The surface this binder covers, on a DUF3102 domain-containing protein from Leptospira, is built from helices and their connecting loops, with hydrophobic side chains lying among polar and charged ones. The binder is a 68-residue minibinder that lays two helices against it.

Target: MGRFDSLTGKRPGSQKENSPLSYQDQKVRMIINLHESVIGGMKNVLQNAMALGEELHKIKENIGHGNWIPWIEKNLPFSERSARNYISIYKNRDSLNRQPIADLKSAIKFISAGSQDEKEINPKESFDPRMLFKKHYKGERLNLKERTVLKDFLTKEKEKILSKTKKRIGEIEKVLSDL

Starting binder: DEPFLTEQQFHILDQLANILAEGIERMERAGEEDTEMYKNAVENFEYVMALLFRYLSQKEEIERRRAQ

Co-folded model of the target and the binder:
Amino acid sequence: MGRFDSLTGKRPGSQKENSPLSYQDQKVRMIINLHESVIGGMKNVLQNAMALGEELHKIKENIGHGNWIPWIEKNLPFSERSARNYISIYKNRDSLNRQPIADLKSAIKFISAGSQDEKEINPKESFDPRMLFKKHYKGERLNLKERTVLKDFLTKEKEKILSKTKKRIGEIEKVLSDL
Amino acid sequence: DEPFLTEQQFHILDQLANILAEGIERMERAGEEDTEMYKNAVENFEYVMALLFRYLSQKEEIERRRAQ
């Protein structure tokens, strides 16, 4: 059912732009739907991320650099950093098998099938637990990913210490039993 | 004797982890922790992070064996 106000144009300054603006609204809706499928979906996560990255890449090339960040902030429910991540996933799509992926768990089997075009693309210093421990010790806030990395490292270090202690105690007990 | 992922595959999954983490944090600030979308995002994020940790552990072990 069409809106009566949009047809009559009684409101001053209510002008419809030409078809590029309507086309852009359709693209924005599609990008938001793909984003929701990536963050909340159980199926086709990587494929949806690639499709989203492709659409963002097209928009970025047509909109101009100085207008890109304002456009994202106005139109999308995610940051420019996430937009860069989506575009990067698309640009590196050759490393992913293009076969359909039923869920996120299946995506790893396709990736592990191997790519011979390995390149060091952007090593992440944010996986360095010593740097993250120093950051935390200084009282700096860690984001979710950084906290997850540091927690995993510390949990593994704790388990190593417990294992070595159990072995040492067992050695001592064996000697005591012989006395 | 090699990690189960290539470096390029690791990078792609790392980018996905960044996207998931931001989404989770936004939903937490919005008080949306009880939604299905949030629960799926946390599950996906934990799964992706586990894969990244497995790769890093394997790479560390391989380098340790070659250095010793």
């Amino acid at each position: 059912m069409g809106r009566f106000d949009s047809l009559t144009g009684k409101r001053p300054g209510s002008q419809k732009e030409n078809s590029p603006l309507s086309y852009q609204d359709q693209k924005v809706r599609m990008i938001i739907n793909l984003h929701e499928s990536v963050i909340g979906g159980m199926k086709n996560v990587l494929q949806n991320a690639m499709a989203l990255g492709e659409e963002l890449h097209k928009i970025k090339e047509n909109i101009g650099h100085g207008n890109w960040i304002p456009w994202i902030e106005k139109n999308l429910p995610f940051s420019e950093r996430s937009a860069r991540n989506y575009i990067s996933i698309y640009k590196n799509r050759d490393s992913l098998n293009r076969q359909p992926i039923a869920d996120l768990k299946s995506a790893i089997k396709f990736i592990s099938a191997g790519s011979q075009d390995e390149k060091e693309i952007n090593p992440k210093e944010s996986f360095d637990p010593r740097m993250l421990f120093k950051k935390h010790y200084k009282g700096e806030r860690l984001n979710l990913k950084e906290r997850t990395v540091l927690k995993d490292f510390l949990t593994k270090e704790k388990e190593k210490i417990l294992s070595k202690t159990k072995k040492r105690i067992g050695e001592i007990e064996k000697v005591l039993s012989d006395l | 004797d090699e990690p189960f992922l290539t470096e390029q595959q690791f990078h792609i999954l790392d980018q996905l982890a960044n996207i998931l983490a931001e989404g989770i944090e936004r939903m937490e600030r919005a008080g949306e922790e009880d939604t299905e979308m949030y629960k799926n995002a946390v599950e996906n994020f934990e799964y992706v992070m586990a894969l990244l940790f497995r790769y890093l552990s394997q790479k560390e072990e391989i380098e340790r064996r070659r250095a010793q």

All structures and effects here are computational: a prediction, not an assay, decides each outcome. Every step alters the working design, the best binder so far.

Step 1 is p.Ala21Trp + p.Glu22Asn, both in the first helix. Once this variant is adopted, the binder is predicted to bind more loosely. Ala21 lies against the target's Leu144, and Glu22 hydrogen-bonds to its Ser79 and Ser82. The variant cannot be placed reliably, so crowding by tryptophan and the shorter reach of asparagine both remain possible causes.

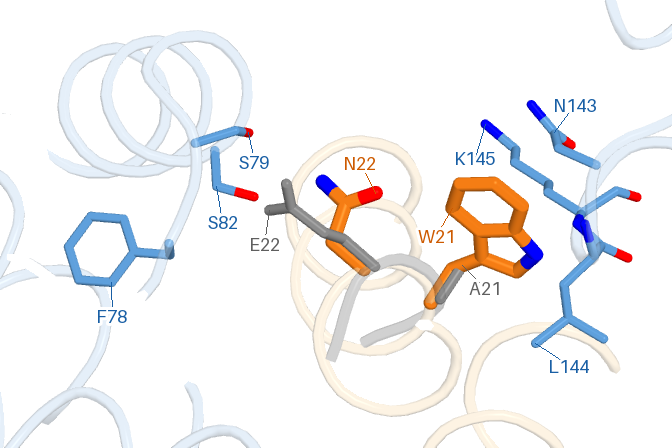
Changes p.Ala21Trp + p.Glu22Asn laid onto the earlier pose near target Ser79, Ser82 and Leu144, with old side chains gray, new ones orange and target residues blue. These views use one predicted model apiece and draw its polar contacts as dashes; a bond that most other predictions lack is treated as absent in the text.

Step 2 is p.Asp14Ala + p.Leu20Arg. When the pair enters the working design, predicted binding is greatly weakened. In the first helix, Asp14 forms a salt bridge with the target's Lys145, and Leu20 rests on its Ile39. No dependable pose emerges. Removing the acid or bringing a charge to a hydrophobic contact could each be costly.

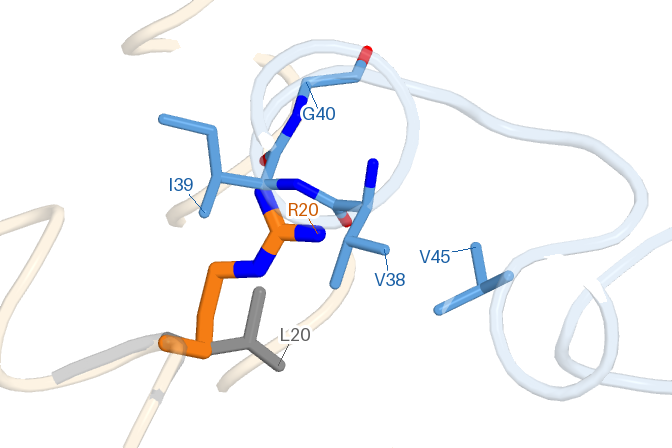
Change p.Leu20Arg laid onto the earlier pose near target Val38, Ile39 and Val45.

Step 3, p.Ile19Leu + p.Met49Glu, loses predicted affinity. Ile19 in the first helix sits against the target's Ser82, Asn85 and Tyr86, while Met49 in the second meets its Lys145 and Thr148. The variant's placement is uncertain, and the effect of different branching cannot be separated from that of a new charge.

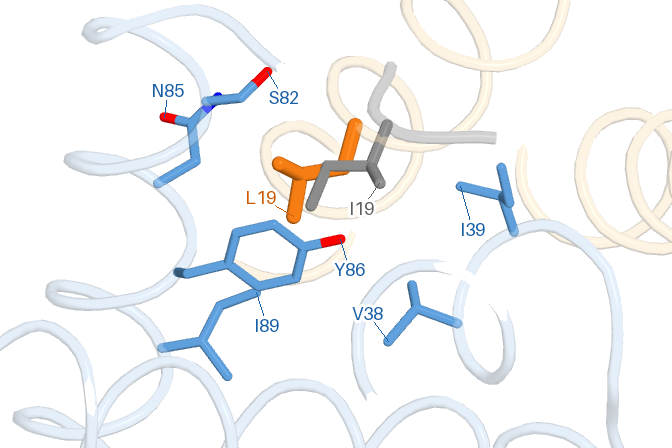
Change p.Ile19Leu near target Ser82, Asn85 and Tyr86.

Step 4 is p.Ile19Val + p.Phe53Leu. With these changes, the binder likely ranks alongside the working design, which stays as it is. Valine, branched like isoleucine, keeps the same target partners. In the second helix, Leu53 retains the target's Val149 and Asp152 but loses Thr148. Slightly smaller hydrophobic side chains seem sufficient at both sites.

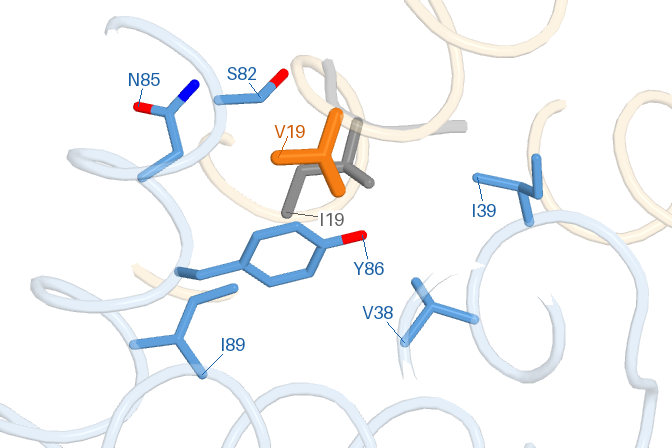
Change p.Ile19Val near target Ser82, Asn85 and Tyr86.

Step 5 is p.Ala21Leu + p.Leu51Glu. Once they are in place, the modelled binder holds the target far more tightly. Leu21 extends alanine's contact with the target's Leu144 to Lys145, and Glu51, in the second helix, still touches the target's Ile108. Elsewhere, the binder's Gln8 and Gln9 gain hydrogen bonds to target Ser95, while its Glu25 leaves Leu144. Fuller packing at position 21 may help, but neither change is isolated. Both carry forward.

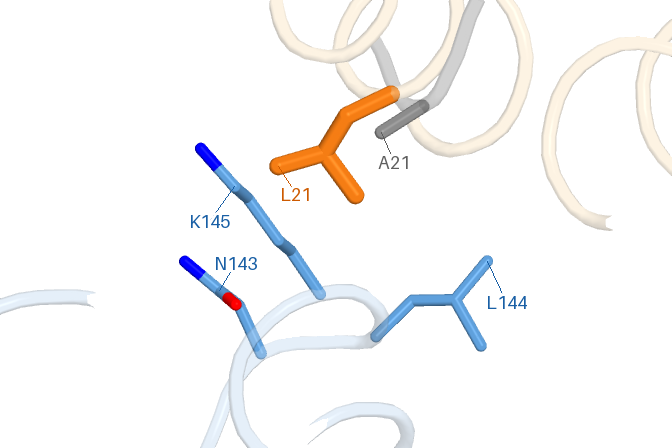
Change p.Ala21Leu near target Asn143, Leu144 and Lys145.

Step 6 is p.Phe4Met + p.Leu16Gln. When they are introduced, computed binding is much weakened. Phe4, in the opening loop, only grazes the target's Ile108, and methionine finds no lasting partner. Leu16 in the first helix leans on the target's Val45, whereas glutamine merely brushes Val38, Val45, Ala49 and Ile89. A polar amide in these hydrophobic surroundings is the likelier cause, though it is not tested alone.

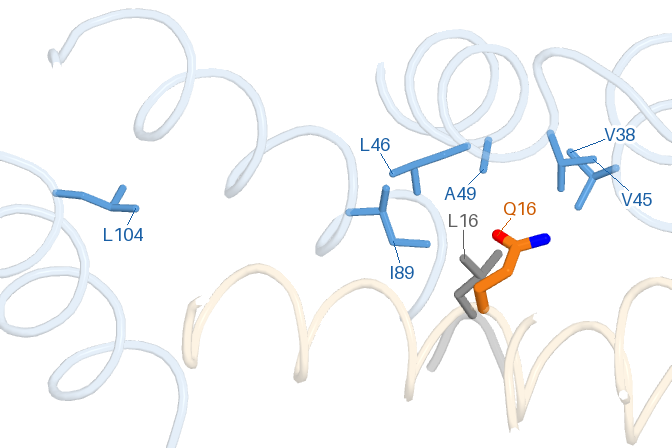
Change p.Leu16Gln near target Val38, Val45, Ala49 and Ile89.

Step 7, p.Glu22Asp + p.Glu43Gln, loses a great deal of predicted affinity. Asp22 keeps the hydrogen bonds to the target's Ser79 and Ser82 but gives up glutamate's packing against Phe78 and Ser79. Position 43, in the second helix, skims the target's Met42 either way. This suggests that length matters at position 22, although the lost charge at 43 may contribute.

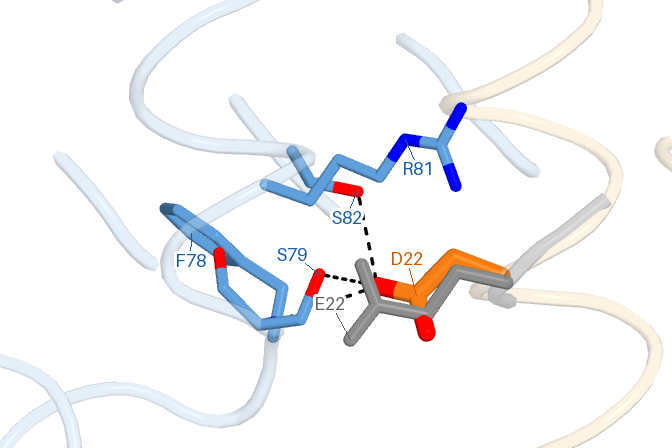
Change p.Glu22Asp near target Phe78, Ser79 and Ser82.

Step 8 is p.Glu22Gln. With it, the binder likely ranks far below the working design. Gln22 still hydrogen-bonds to the target's Ser79 and Ser82 side chains, but loses the bond to the Ser79 backbone and the packing against Phe78 and Ser79. The binder's Arg26 also leaves Phe78. A carboxylate is a stronger hydrogen-bond acceptor than an amide, and taken with the aspartate and asparagine variants, the site appears to need both glutamate's charge and its reach.

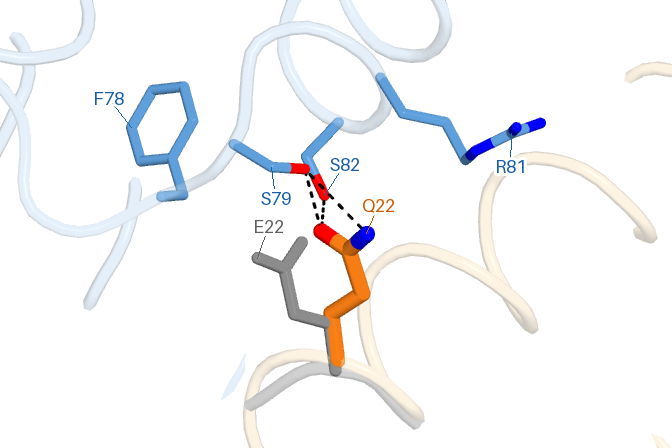
Change p.Glu22Gln near target Phe78, Ser79, Arg81 and Ser82.

Step 9 is p.Glu7Asn, early in the first helix. Once it is made, the binder is expected to bind about as before. Glu7 touches the target's Gln116, while Asn7 meets Asp117 and Glu120 and hydrogen-bonds to the Ile121 backbone. Other hydrogen bonds disappear, including that from the binder's Gln8 to target Ser95, so gains and losses may cancel. The change is not kept.

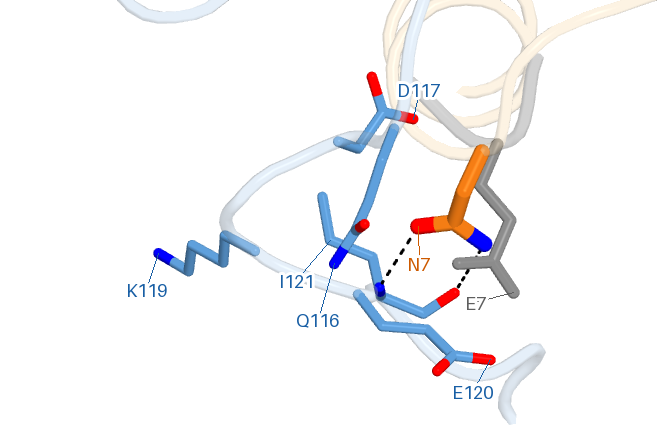
Change p.Glu7Asn near target Gln116, Asp117, Glu120 and Ile121.

Step 10 is p.Leu20Lys + p.Glu51Lys. When both are introduced, predicted binding is severely weakened. Leu20 touches the target's Ile39 and Glu51 its Ile108, but the variant has no trustworthy pose. As with arginine earlier, a positive charge at position 20 accompanies a large loss. Ile39 probably needs a hydrophobic partner, though each variant carries another change.

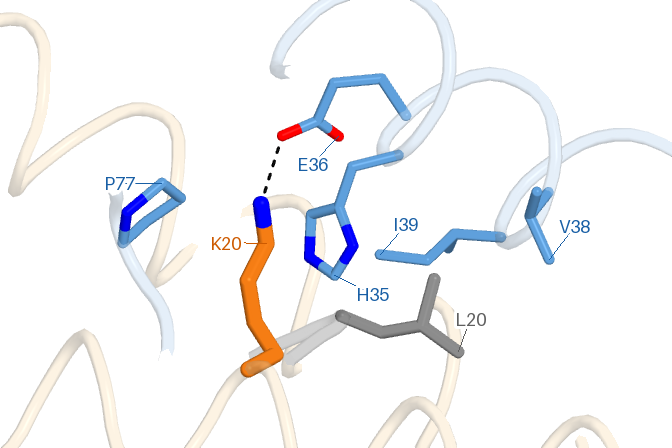
Change p.Leu20Lys near target Glu36, Val38 and Ile39.

Step 11, p.Ile12Ala, loses affinity in the prediction. Ile12 in the first helix spans the target's Ile89, Asn92 and Leu96, while alanine reaches only Leu96. A methyl group presumably leaves this largely hydrophobic patch underfilled.

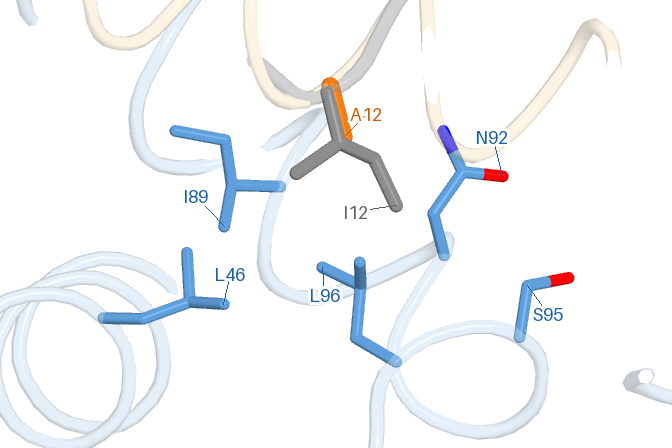
Change p.Ile12Ala near target Ile89, Asn92 and Leu96.

Step 12 is p.Gln8Ala + p.Asn18Asp, both in the first helix. With them, the binder likely ranks above the working design. Gln8 hydrogen-bonds to the target's Asn92 and Ser95, whereas alanine just grazes Ser95. Position 18 trades a hydrogen bond with the target's Lys145 for a salt bridge with its Arg81, and the pose shifts. The charge pairing plausibly outweighs the lost bonds, but credit cannot be divided. Both changes carry forward.

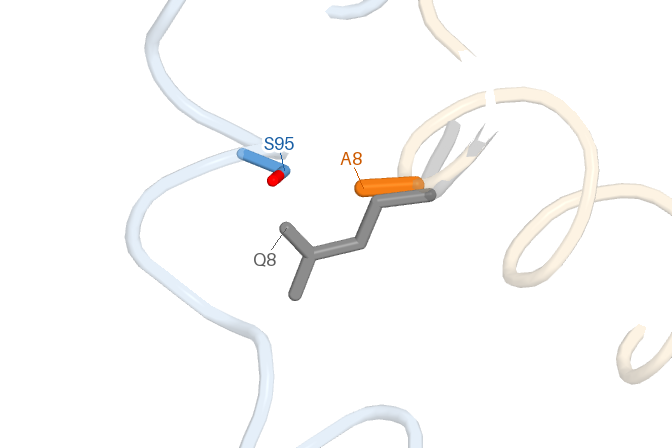
Change p.Gln8Ala near target Ser95, with the old binder laid onto the new pose.

Step 13 is p.Glu51Asp. Once it is adopted, modelled binding is about as tight as before, and glutamate stays. In the working design's new pose, Glu51 has no consistent target partner, and aspartate only brushes the target's Ala107. The pose moves again, and the binder's Asp14 and Asp18 pair with target Lys134 without evident benefit.

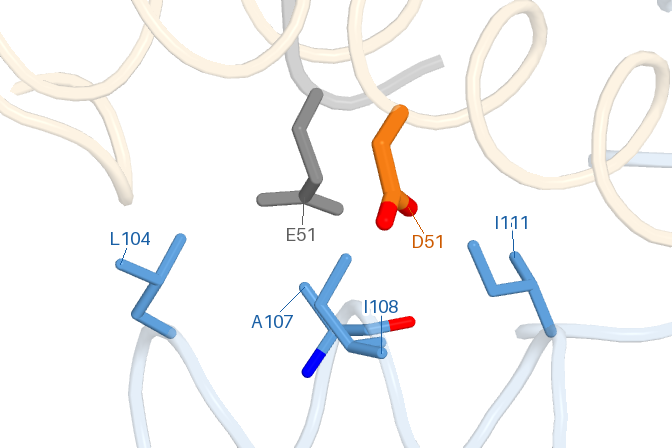
Change p.Glu51Asp near target Leu104, Ala107 and Ile108.

Step 14 is p.Leu13Asn, in the first helix. When it is introduced, predicted binding is sharply weakened. Leu13 makes only glancing contact with the target's Leu46, and asparagine makes none that persists, which hardly explains so large a loss. The pose shifts, however, and the binder's Leu16 loses Leu46 too. Asparagine, polar and a poor helix former, may unsettle this hydrophobic face.

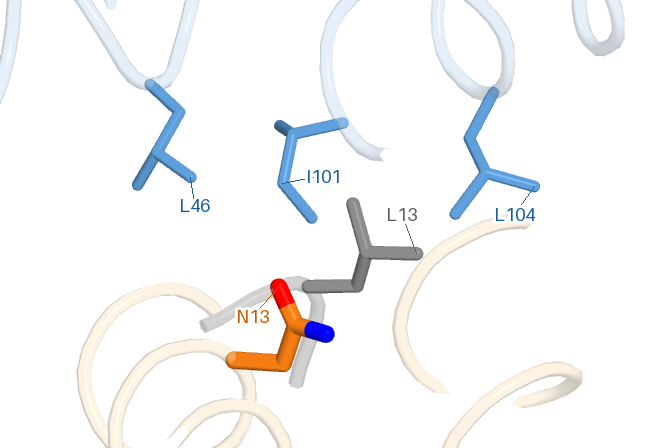
Change p.Leu13Asn near target Leu46, Ile101 and Leu104.

Step 15, p.Leu5Met, keeps roughly the same predicted affinity and is not retained. Neither side chain engages the target consistently from the opening loop. Although the pose moves and the binder's Leu13 meets target Ile111, this conservative swap seems to matter little.

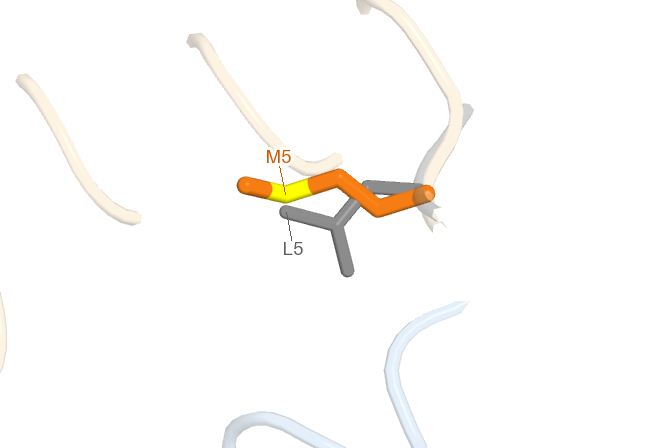
Change p.Leu5Met, with the old binder laid onto the new pose and no target residue close enough to draw.

Step 16 is p.Asn44Lys, in the second helix. With it, the binder likely ranks above the working design. Asn44 hydrogen-bonds to the backbone of the target's Gly41. Lysine reaches the backbones of Val38, Ile39 and Gly41 and lies along Met42 and Val45. Its ammonium group probably suits the carbonyls exposed where this target helix ends, while its long hydrocarbon stem adds packing. The pose shifts, bringing the binder's Ala41 against target Ile39. The change carries forward.

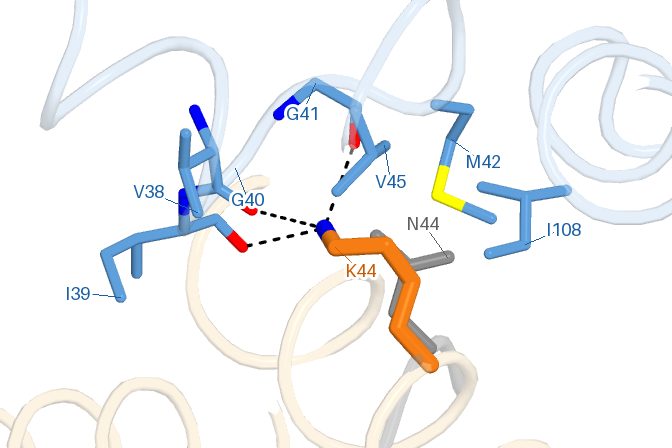
Change p.Asn44Lys near target Val38, Ile39, Gly41, Met42 and Val45, with the old binder laid onto the new pose.

Step 17 is p.Phe53Met. Once it is made, the binder is predicted to bind much as before, and phenylalanine stays. The pose shifts, but neither residue holds a lasting target contact. As with leucine earlier, an aromatic ring seems unnecessary here.

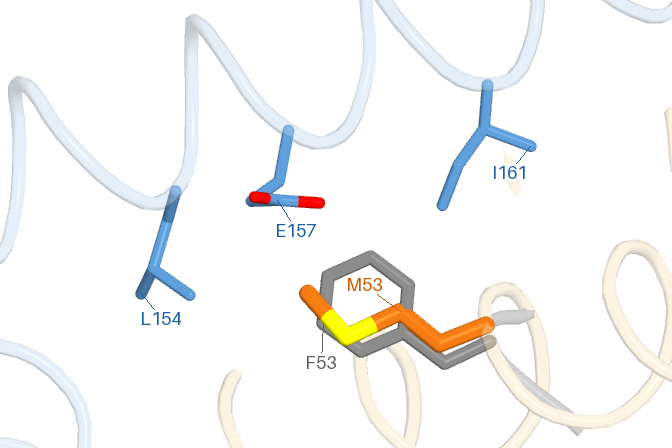
Change p.Phe53Met near target Leu154, Glu157 and Ile161, with the old binder laid onto the new pose.

The best design overall is p.Gln8Ala + p.Asn18Asp + p.Ala21Leu + p.Asn44Lys + p.Leu51Glu. It has a confidently modelled interface and is predicted to bind far better than the starting binder.

Final binder: DEPFLTEAQFHILDQLADILLEGIERMERAGEEDTEMYKNAVEKFEYVMAELFRYLSQKEEIERRRAQ

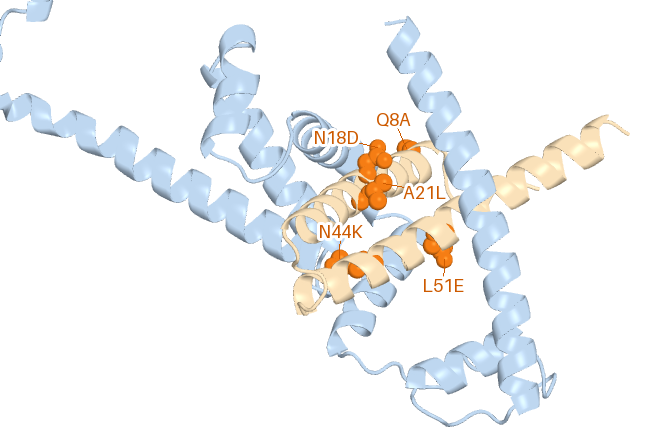
The whole final complex, with the target pale blue, the binder pale orange and side chains that differ from the start as orange spheres.

The predictions favor a hydrophobic face on the binder's first helix: Ile12 against the target's Ile89 and Leu96, Leu13 against Leu104, Leu16 against Val45 and Leu46, isoleucine or valine at 19 against Tyr86, and Leu20 against Ile39. Beside this face, they favor Glu22 for the target's Ser79 and Ser82 and, on paired evidence only, Asp18 for its Arg81. On the second helix, they favor Lys44 for the backbone around the target's Val38, Ile39 and Gly41. Leu21 and Glu51 arrive together with a large predicted gain, yet neither is among the final interface contacts, so their roles remain uncertain. Binder positions 5, 7 and 53 tolerate the changes tried.

The predictions argue against shrinking Ile12 to alanine, making Leu13 polar or neutralizing Glu22. Less directly, because other changes come along, they also disfavor a shorter side chain at 22, a polar one at 16 and a positive charge at 20.